# Mutations in a nanobody against Mesorhizobium Msr8512

Target, Msr8512 protein: MTDSMLPILRQLHDADGDRARADILLRMPDAVVMTFHPVIDAACHRAGFEAGANFLAVRVSLSLAVRDGKGQPPAELAIVAEQFRIGMAEFSAGAS

Starting nanobody, numbered sequentially along the chain: QVQLVESGGGLVQAGGSLRLSCAASGRTSSILQEGWFRQAPGKEREFVAAILVSFGRAYYADSVKGRFTISRDNAKNTVYLQMNSLKPEDTAVYYCAAIVAYSFNNPKLITYYWGQGTQVTVSS

In silico complex, binder last:
């Protein structure tokens, strides 16, 4: 366990409820996601937040995808990533 | 591992309707999205519709918006594509697809699983 975790990772670990976890996941920079996805994944599974773990998988897959000759990700993956982002944002905002 | 079995394809006249079904089995709890793609002879496979399991959020290709509806029965692990106002241009092999979050080795990668396809033919 890294006791020197970035504040956003500690916030995720300590979050109260999946609405708060969704908000924190949306705010994570790509560099944090790519560096710490095992920690983020464990936090989602510990909380039973399956949508969060799936969002993480989509974000990691998008970041690793080889871009085309115009520097764009595969269109199918870009679409699912955007739809998942929207779903997370609606979930985070609409829970009350 | 996920297996997908499509059904409901066939021959229909323009203006008619069909309902496609895709039953998923295996490690279905790891499915994050289910959807439909189609491929006409000599053309590339194209996206039709999908639904995110986590949120029930459906989305569609522009060419089918307002005519096709995707829905999911979570209890049966089955996704449906209701196709109304069918046109000859909708003629294609329709493939069910599932996007699975790979979980074996602490994965952050997604994998696509595909059904065998079902033929839809729309005649004038």
């Amino acid at each position: 366990m890294t006791d020197s975790m970035l504040p956003i990772l500690r916030q995720l670990h300590d979050a109260d409820g999946d609405r708060a976890r969704a908000d924190i996941l949306l705010r994570m920079p790509d560099a944090v996601v790519m560096t710490f996805h095992p920690v983020i994944d464990a936090a989602c599974h510990r909380a039973g937040f399956e949508a969060g773990a799936n969002f993480l998988a989509v974000r990691v897959s998008l970041s690793l995808a080889v871009r085309d000759g115009k520097g764009q990700p595969p269109a199918e993956l870009a679409i699912v990533a955007e739809q998942f982002r929207i779903g997370m944002a609606e979930f985070s905002a609409g829970a009350s | 591992q996920v297996q997908l079995v499509e059904s409901g394809g066939g021959l229909v006249q323009a203006g008619g309707s069909l309902r496609l079904s895709c039953a998923a089995s295996g490690r279905t709890s790891s499915i994050l999205q289910e959807g439909w793609f189609r491929q006409a002879p000599g053309k590339e496979r194209e996206f039709v519709a999908a639904i995110l399991v986590s949120f029930g959020r459906a989305y569609y290709a522009d060419s089918v918006k307002g005519r096709f509806t995707i829905s999911r029965d979570n209890a049966k692990n089955t996704v449906y594509l209701q196709m109304n106002s069918l046109k000859p241009e909708d003629t294609a092999v329709y493939y069910c697809a599932a996007i699975v979050a790979y979980s074996f080795n602490n994965p952050k990668l997604i994998t696509y699983y595909w059904g065998q396809g079902t033929q839809v033919t729309v005649s004038s």

All structures and binding effects were computed, not measured.

## L32W

The bottom line on L32W was essentially unchanged predicted binding. In CDR1, Leu32 had rested against target Asn54 and Phe84. The larger tryptophan also reached target Val58 and Val80, but binder Ser54 lost target Ala51, possibly offsetting the gain. Leucine was retained.

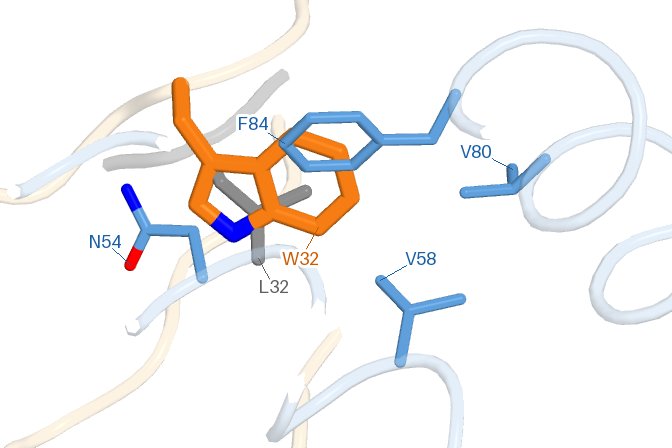
L32W beside target Asn54, Val58, Val80 and Phe84, with the old side chain gray, the new one orange and target residues blue. Only one of the repeated predictions is pictured each time, with dashes for its possible hydrogen bonds; the text counts only contacts that most of the models share.

## K108I

The K108I mutant looked like a wash in the prediction and was not kept. Lysine and isoleucine at this CDR3 position both only grazed target Asp41, Ala57 and Val60, so the charge probably contributed little.

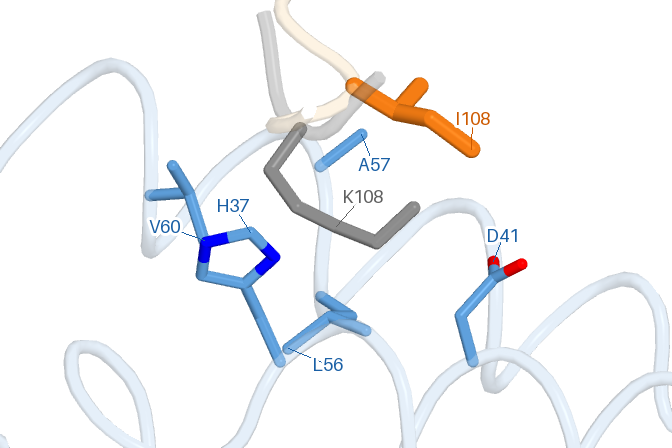
K108I near target Asp41, Ala57 and Val60.

## R57N and K108N

The R57N/K108N mutant was predicted to perform worse than the starting design. In CDR2, Arg57 had formed a salt bridge with target Glu90, whereas neutral asparagine hydrogen-bonded to the backbone of target Gln83. Binder Asn108 made no lasting contact, and the nanobody shifted. The lost charge pair was a likely cause, although the mutations were not separated.

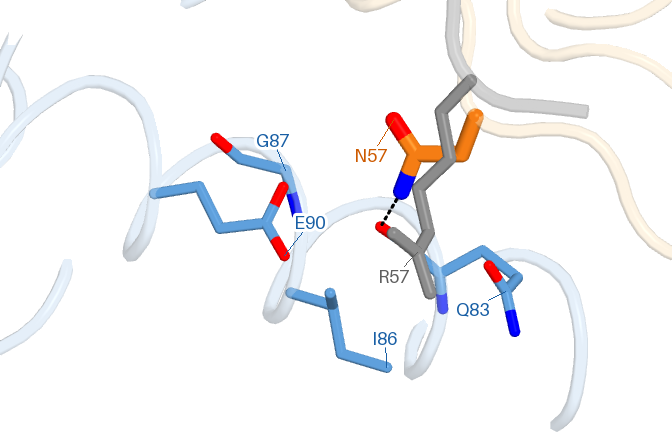
R57N with target Gln83, Ile86, Gly87 and Glu90.

## Y59R and L109A

The modelled interface after Y59R and L109A was plausibly more stable, making this the best design so far. In CDR2, Tyr59 had lain against target Gln83. In a shifted pose, arginine formed a salt bridge with target Glu76 and touched Ile79. In CDR3, the smaller Ala109 met target Ala65 instead of Ser61 and Leu64. This mutant alone could not apportion the credit.

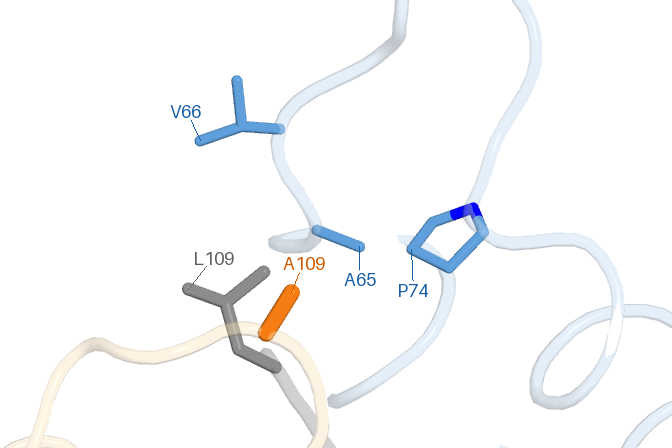
L109A near target Ala65, Val66 and Pro74, with the old binder laid onto the new pose.

## I110V

I110V improved predicted binding and was carried forward. Both side chains at this CDR3 position contacted target Leu77. Elsewhere, binder Leu32 gained target Val80, binder Ala101 gained Ala57, and binder Ala109 gained Leu64. Removing a methyl group may have let the loops settle closer.

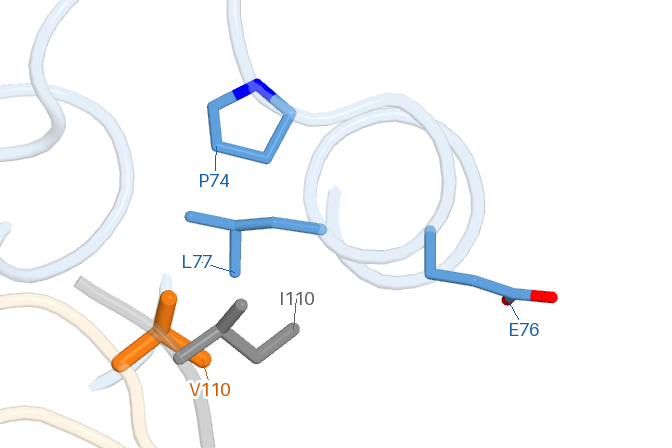
I110V beside target Pro74, Glu76 and Leu77.

## R59Y

The R59Y reversion looked like a large step backward in the prediction. Tyrosine kept the contacts with target Ile79 and Gln83 but could not replace the salt bridge to Glu76. This isolated change suggested that the positive charge mattered, and binder Arg59 stayed.

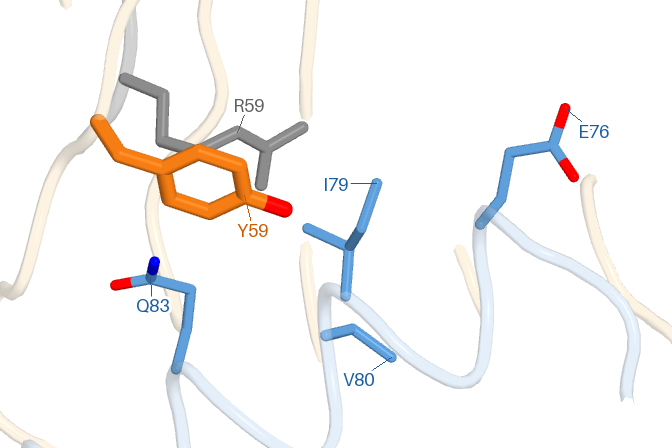
R59Y with target Glu76, Ile79, Val80 and Gln83.

## S29D and S54P

The S29D/S54P mutant was predicted to perform far worse than the best design so far, and could not be placed reliably on the target. Ser29 in CDR1 had only brushed target Asn54, while Ser54 in CDR2 had hydrogen-bonded to it and touched Ala51 and Phe84. Proline lacks a hydroxyl and constrains the backbone, but the new aspartate could also have been responsible.

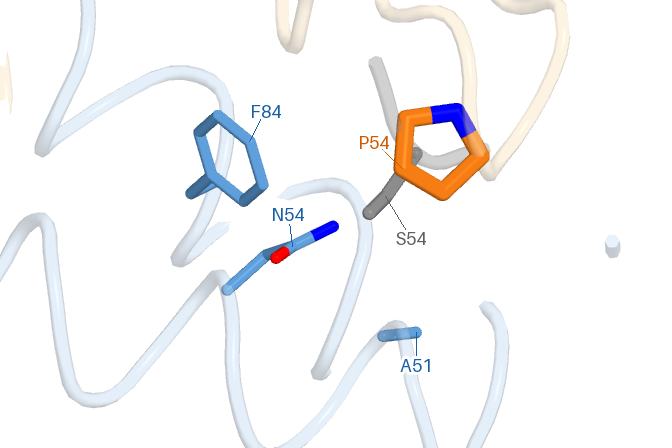
S54P near target Ala51, Asn54 and Phe84.

## Y112L

The modelled interface after Y112L was plausibly far less stable, and tyrosine was retained. In CDR3, Tyr112 had only skirted target Pro74, Glu76 and Leu77. Leucine pressed against Glu76, the pose moved, and binder Leu32 lost target Val58 and Val80. The tyrosine's faint contacts did not explain so large an effect.

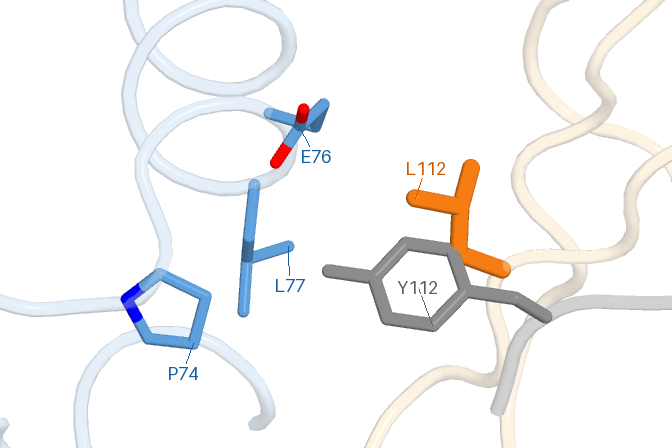
Y112L beside target Pro74, Glu76 and Leu77.

## F55I and R57K

F55I with R57K gave far poorer predicted binding and no dependable docking position. In CDR2, Phe55 had covered target Ala51, Phe84, Gly87, Met88 and Phe91. Binder Arg57 had hydrogen-bonded to target Gln83, touched Ile86 and paired with Glu90. The replacements preserved hydrophobicity and charge, so the shape of the ring, the guanidinium group or both probably mattered.

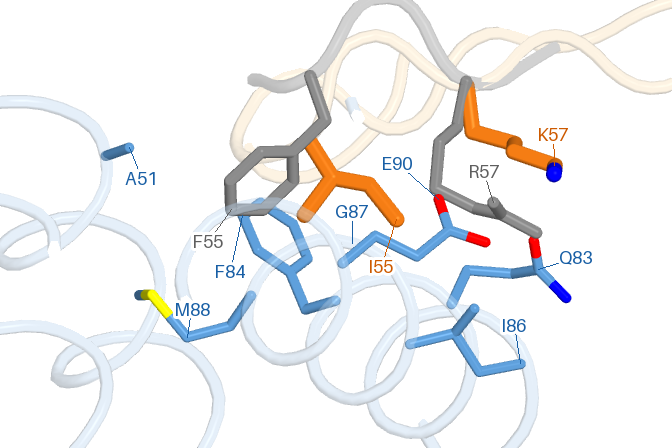
F55I and R57K laid onto the earlier design's pose, near target Gln83, Phe84, Met88 and Glu90.

## F55G

The F55G mutant looked like a major setback in the prediction, again with an unresolved placement. Glycine left no side chain to cover the nonpolar patch around target Phe84, Met88 and Phe91. This single mutation supported an anchoring role for binder Phe55.

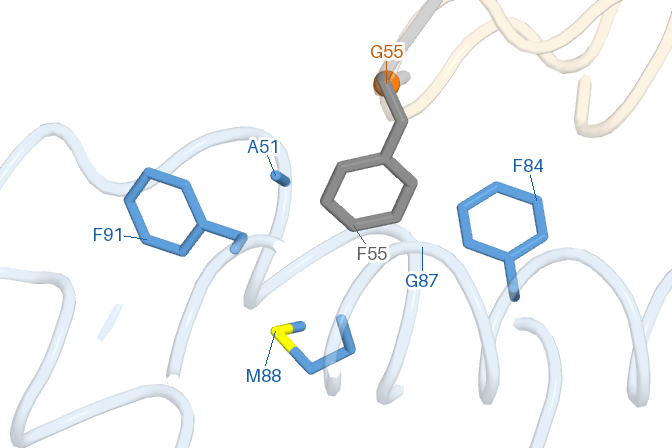
F55G laid onto the earlier design's pose, near target Ala51, Phe84, Gly87, Met88 and Phe91.

## R59L and Y112L

The R59L/Y112L mutant was predicted to perform worse than the best design so far. Binder Leu59 kept target Gln83 but lost Ile79 and the Glu76 salt bridge, while binder Leu112 lay against Glu76 in a shifted pose. The decline was smaller than with Y112L alone, which the contacts did not explain.

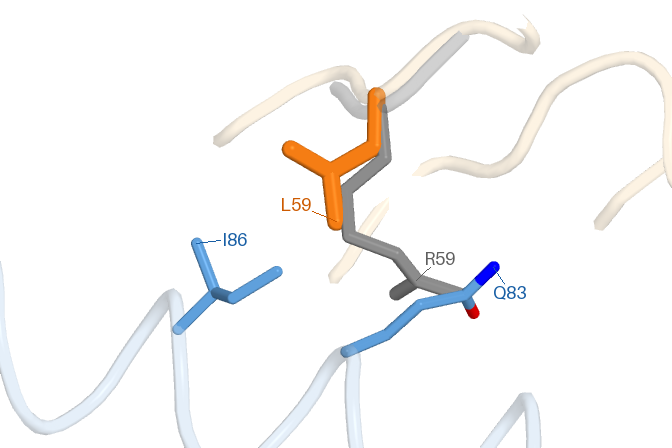
R59L near target Gln83 and Ile86, with the old binder laid onto the new pose.

## Q33R

The modelled interface after Q33R was plausibly far less stable, and the mutant's position on the target was uncertain. In CDR1, Gln33 had sat against target Val80. A longer, charged side chain may have been hard to accommodate beside that nonpolar residue.

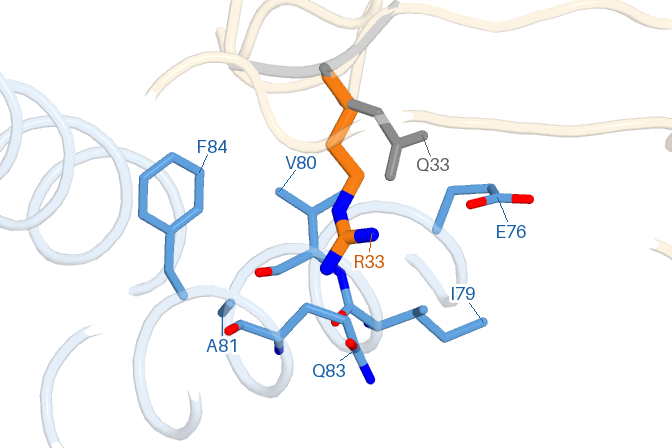
Q33R laid onto the earlier design's pose, near target Glu76, Val80, Gln83 and Phe84.

## L32G and L52T

L32G with L52T left predicted binding far poorer, with no trustworthy complex. Binder Leu32 had contacted target Val58, Val80 and Phe84, and Leu52 in CDR2 had contacted target Gln83 and Phe84. Both mutations removed nonpolar bulk near Phe84, and either could have driven the loss.

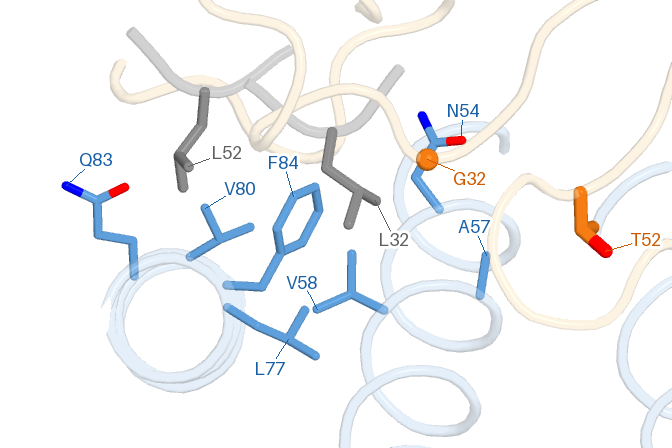
L32G and L52T with target Val58, Val80, Gln83 and Phe84.

## L32I

The L32I mutant looked like an improvement in the prediction and became the best design so far. Isoleucine touched the same target residues as leucine: Val58, Val80 and Phe84. Its branching nearer the backbone may have suited this hydrophobic patch, but the contacts did not reveal the reason.

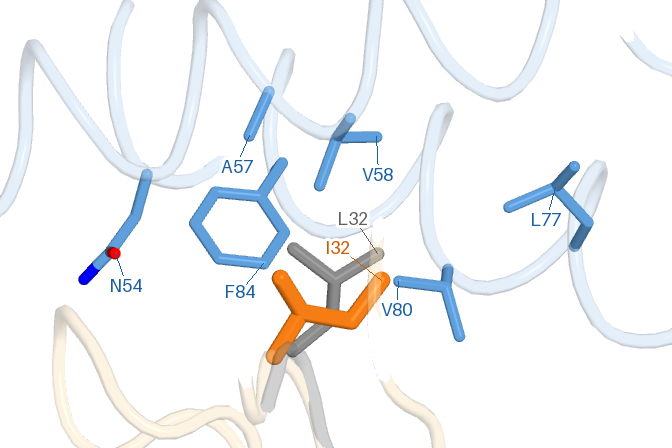
L32I against target Val58, Val80 and Phe84.

## L52I and R59Y

The L52I/R59Y mutant was predicted to perform worse than the best design so far. Binder Ile52 kept target Gln83 and Phe84. Binder Tyr59 gave up the Glu76 salt bridge and hydrogen-bonded to the target backbone at Gln83 and Gly87. As the pose moved, binder Ile32 lost target Val58 and Val80. The decline agreed with the earlier reversion, leaving the effect of L52I unclear.

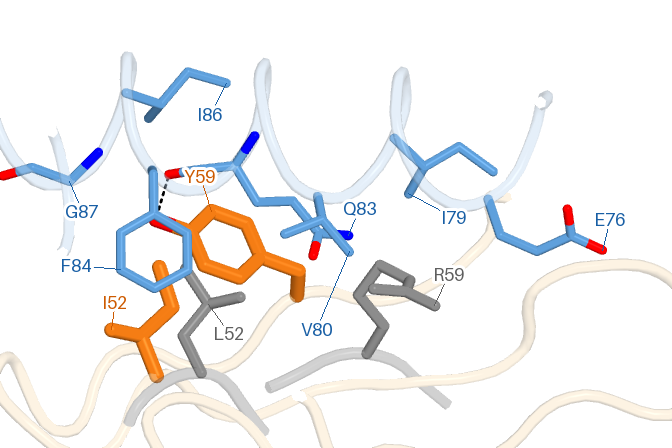
L52I and R59Y with target Glu76, Gln83, Phe84 and Gly87.

## R59Y and K108R

The modelled interface after R59Y and K108R was plausibly far less stable, and neither was kept. Binder Tyr59 again traded target Glu76 for backbone hydrogen bonds in a displaced pose. Binder Lys108 had lacked a steady partner, whereas arginine hydrogen-bonded to target Asn54 and the Ala53 backbone. These bonds apparently did not offset the lost salt bridge and the separation of binder Ile32 from target Val58 and Val80.

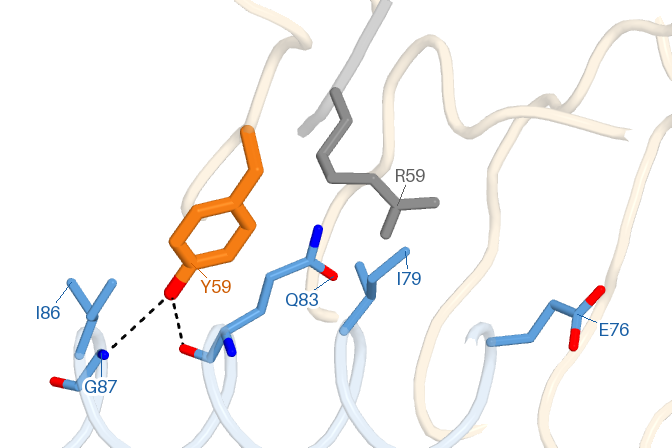
R59Y with target Glu76, Ile79, Gln83, Ile86 and Gly87.

## Final design and target preferences

The best design overall carried L32I, Y59R, L109A and I110V. Its interface was confidently modelled, and its predicted binding was far better than at the start.

Final sequence: QVQLVESGGGLVQAGGSLRLSCAASGRTSSIIQEGWFRQAPGKEREFVAAILVSFGRARYADSVKGRFTISRDNAKNTVYLQMNSLKPEDTAVYYCAAIVAYSFNNPKAVTYYWGQGTQVTVSS

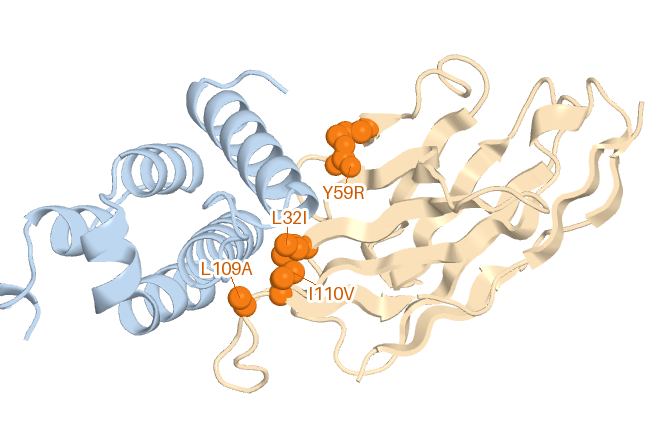
The final complex, with the target pale blue, the binder pale orange and side chains that differ from the start as orange spheres.

The predictions favored nonpolar coverage of the target's helices, flanked by charge pairs. Binder Phe55 supplied an aromatic ring for the patch around target Phe84, Met88 and Phe91. Binder Ile32 and Leu52 supplied medium-sized aliphatic side chains around Phe84, with Ile32 also covering Val58 and Val80. Arginines at binder positions 57 and 59 met target Glu90 and Glu76, and the support was clearest for Arg59. In CDR3, the favored design had compact side chains, with Ala109 against target Leu64 and Ala65, and Val110 against Leu77.

The predictions also favored keeping binder Gln33 and Tyr112 and, less certainly, Ser54. They argued against stripping hydrophobic bulk near target Phe84, placing arginine at binder position 33, or exchanging the salt bridges for neutral hydrogen bonds. Extra contacts alone, as with binder Trp32, did not ensure better predicted binding.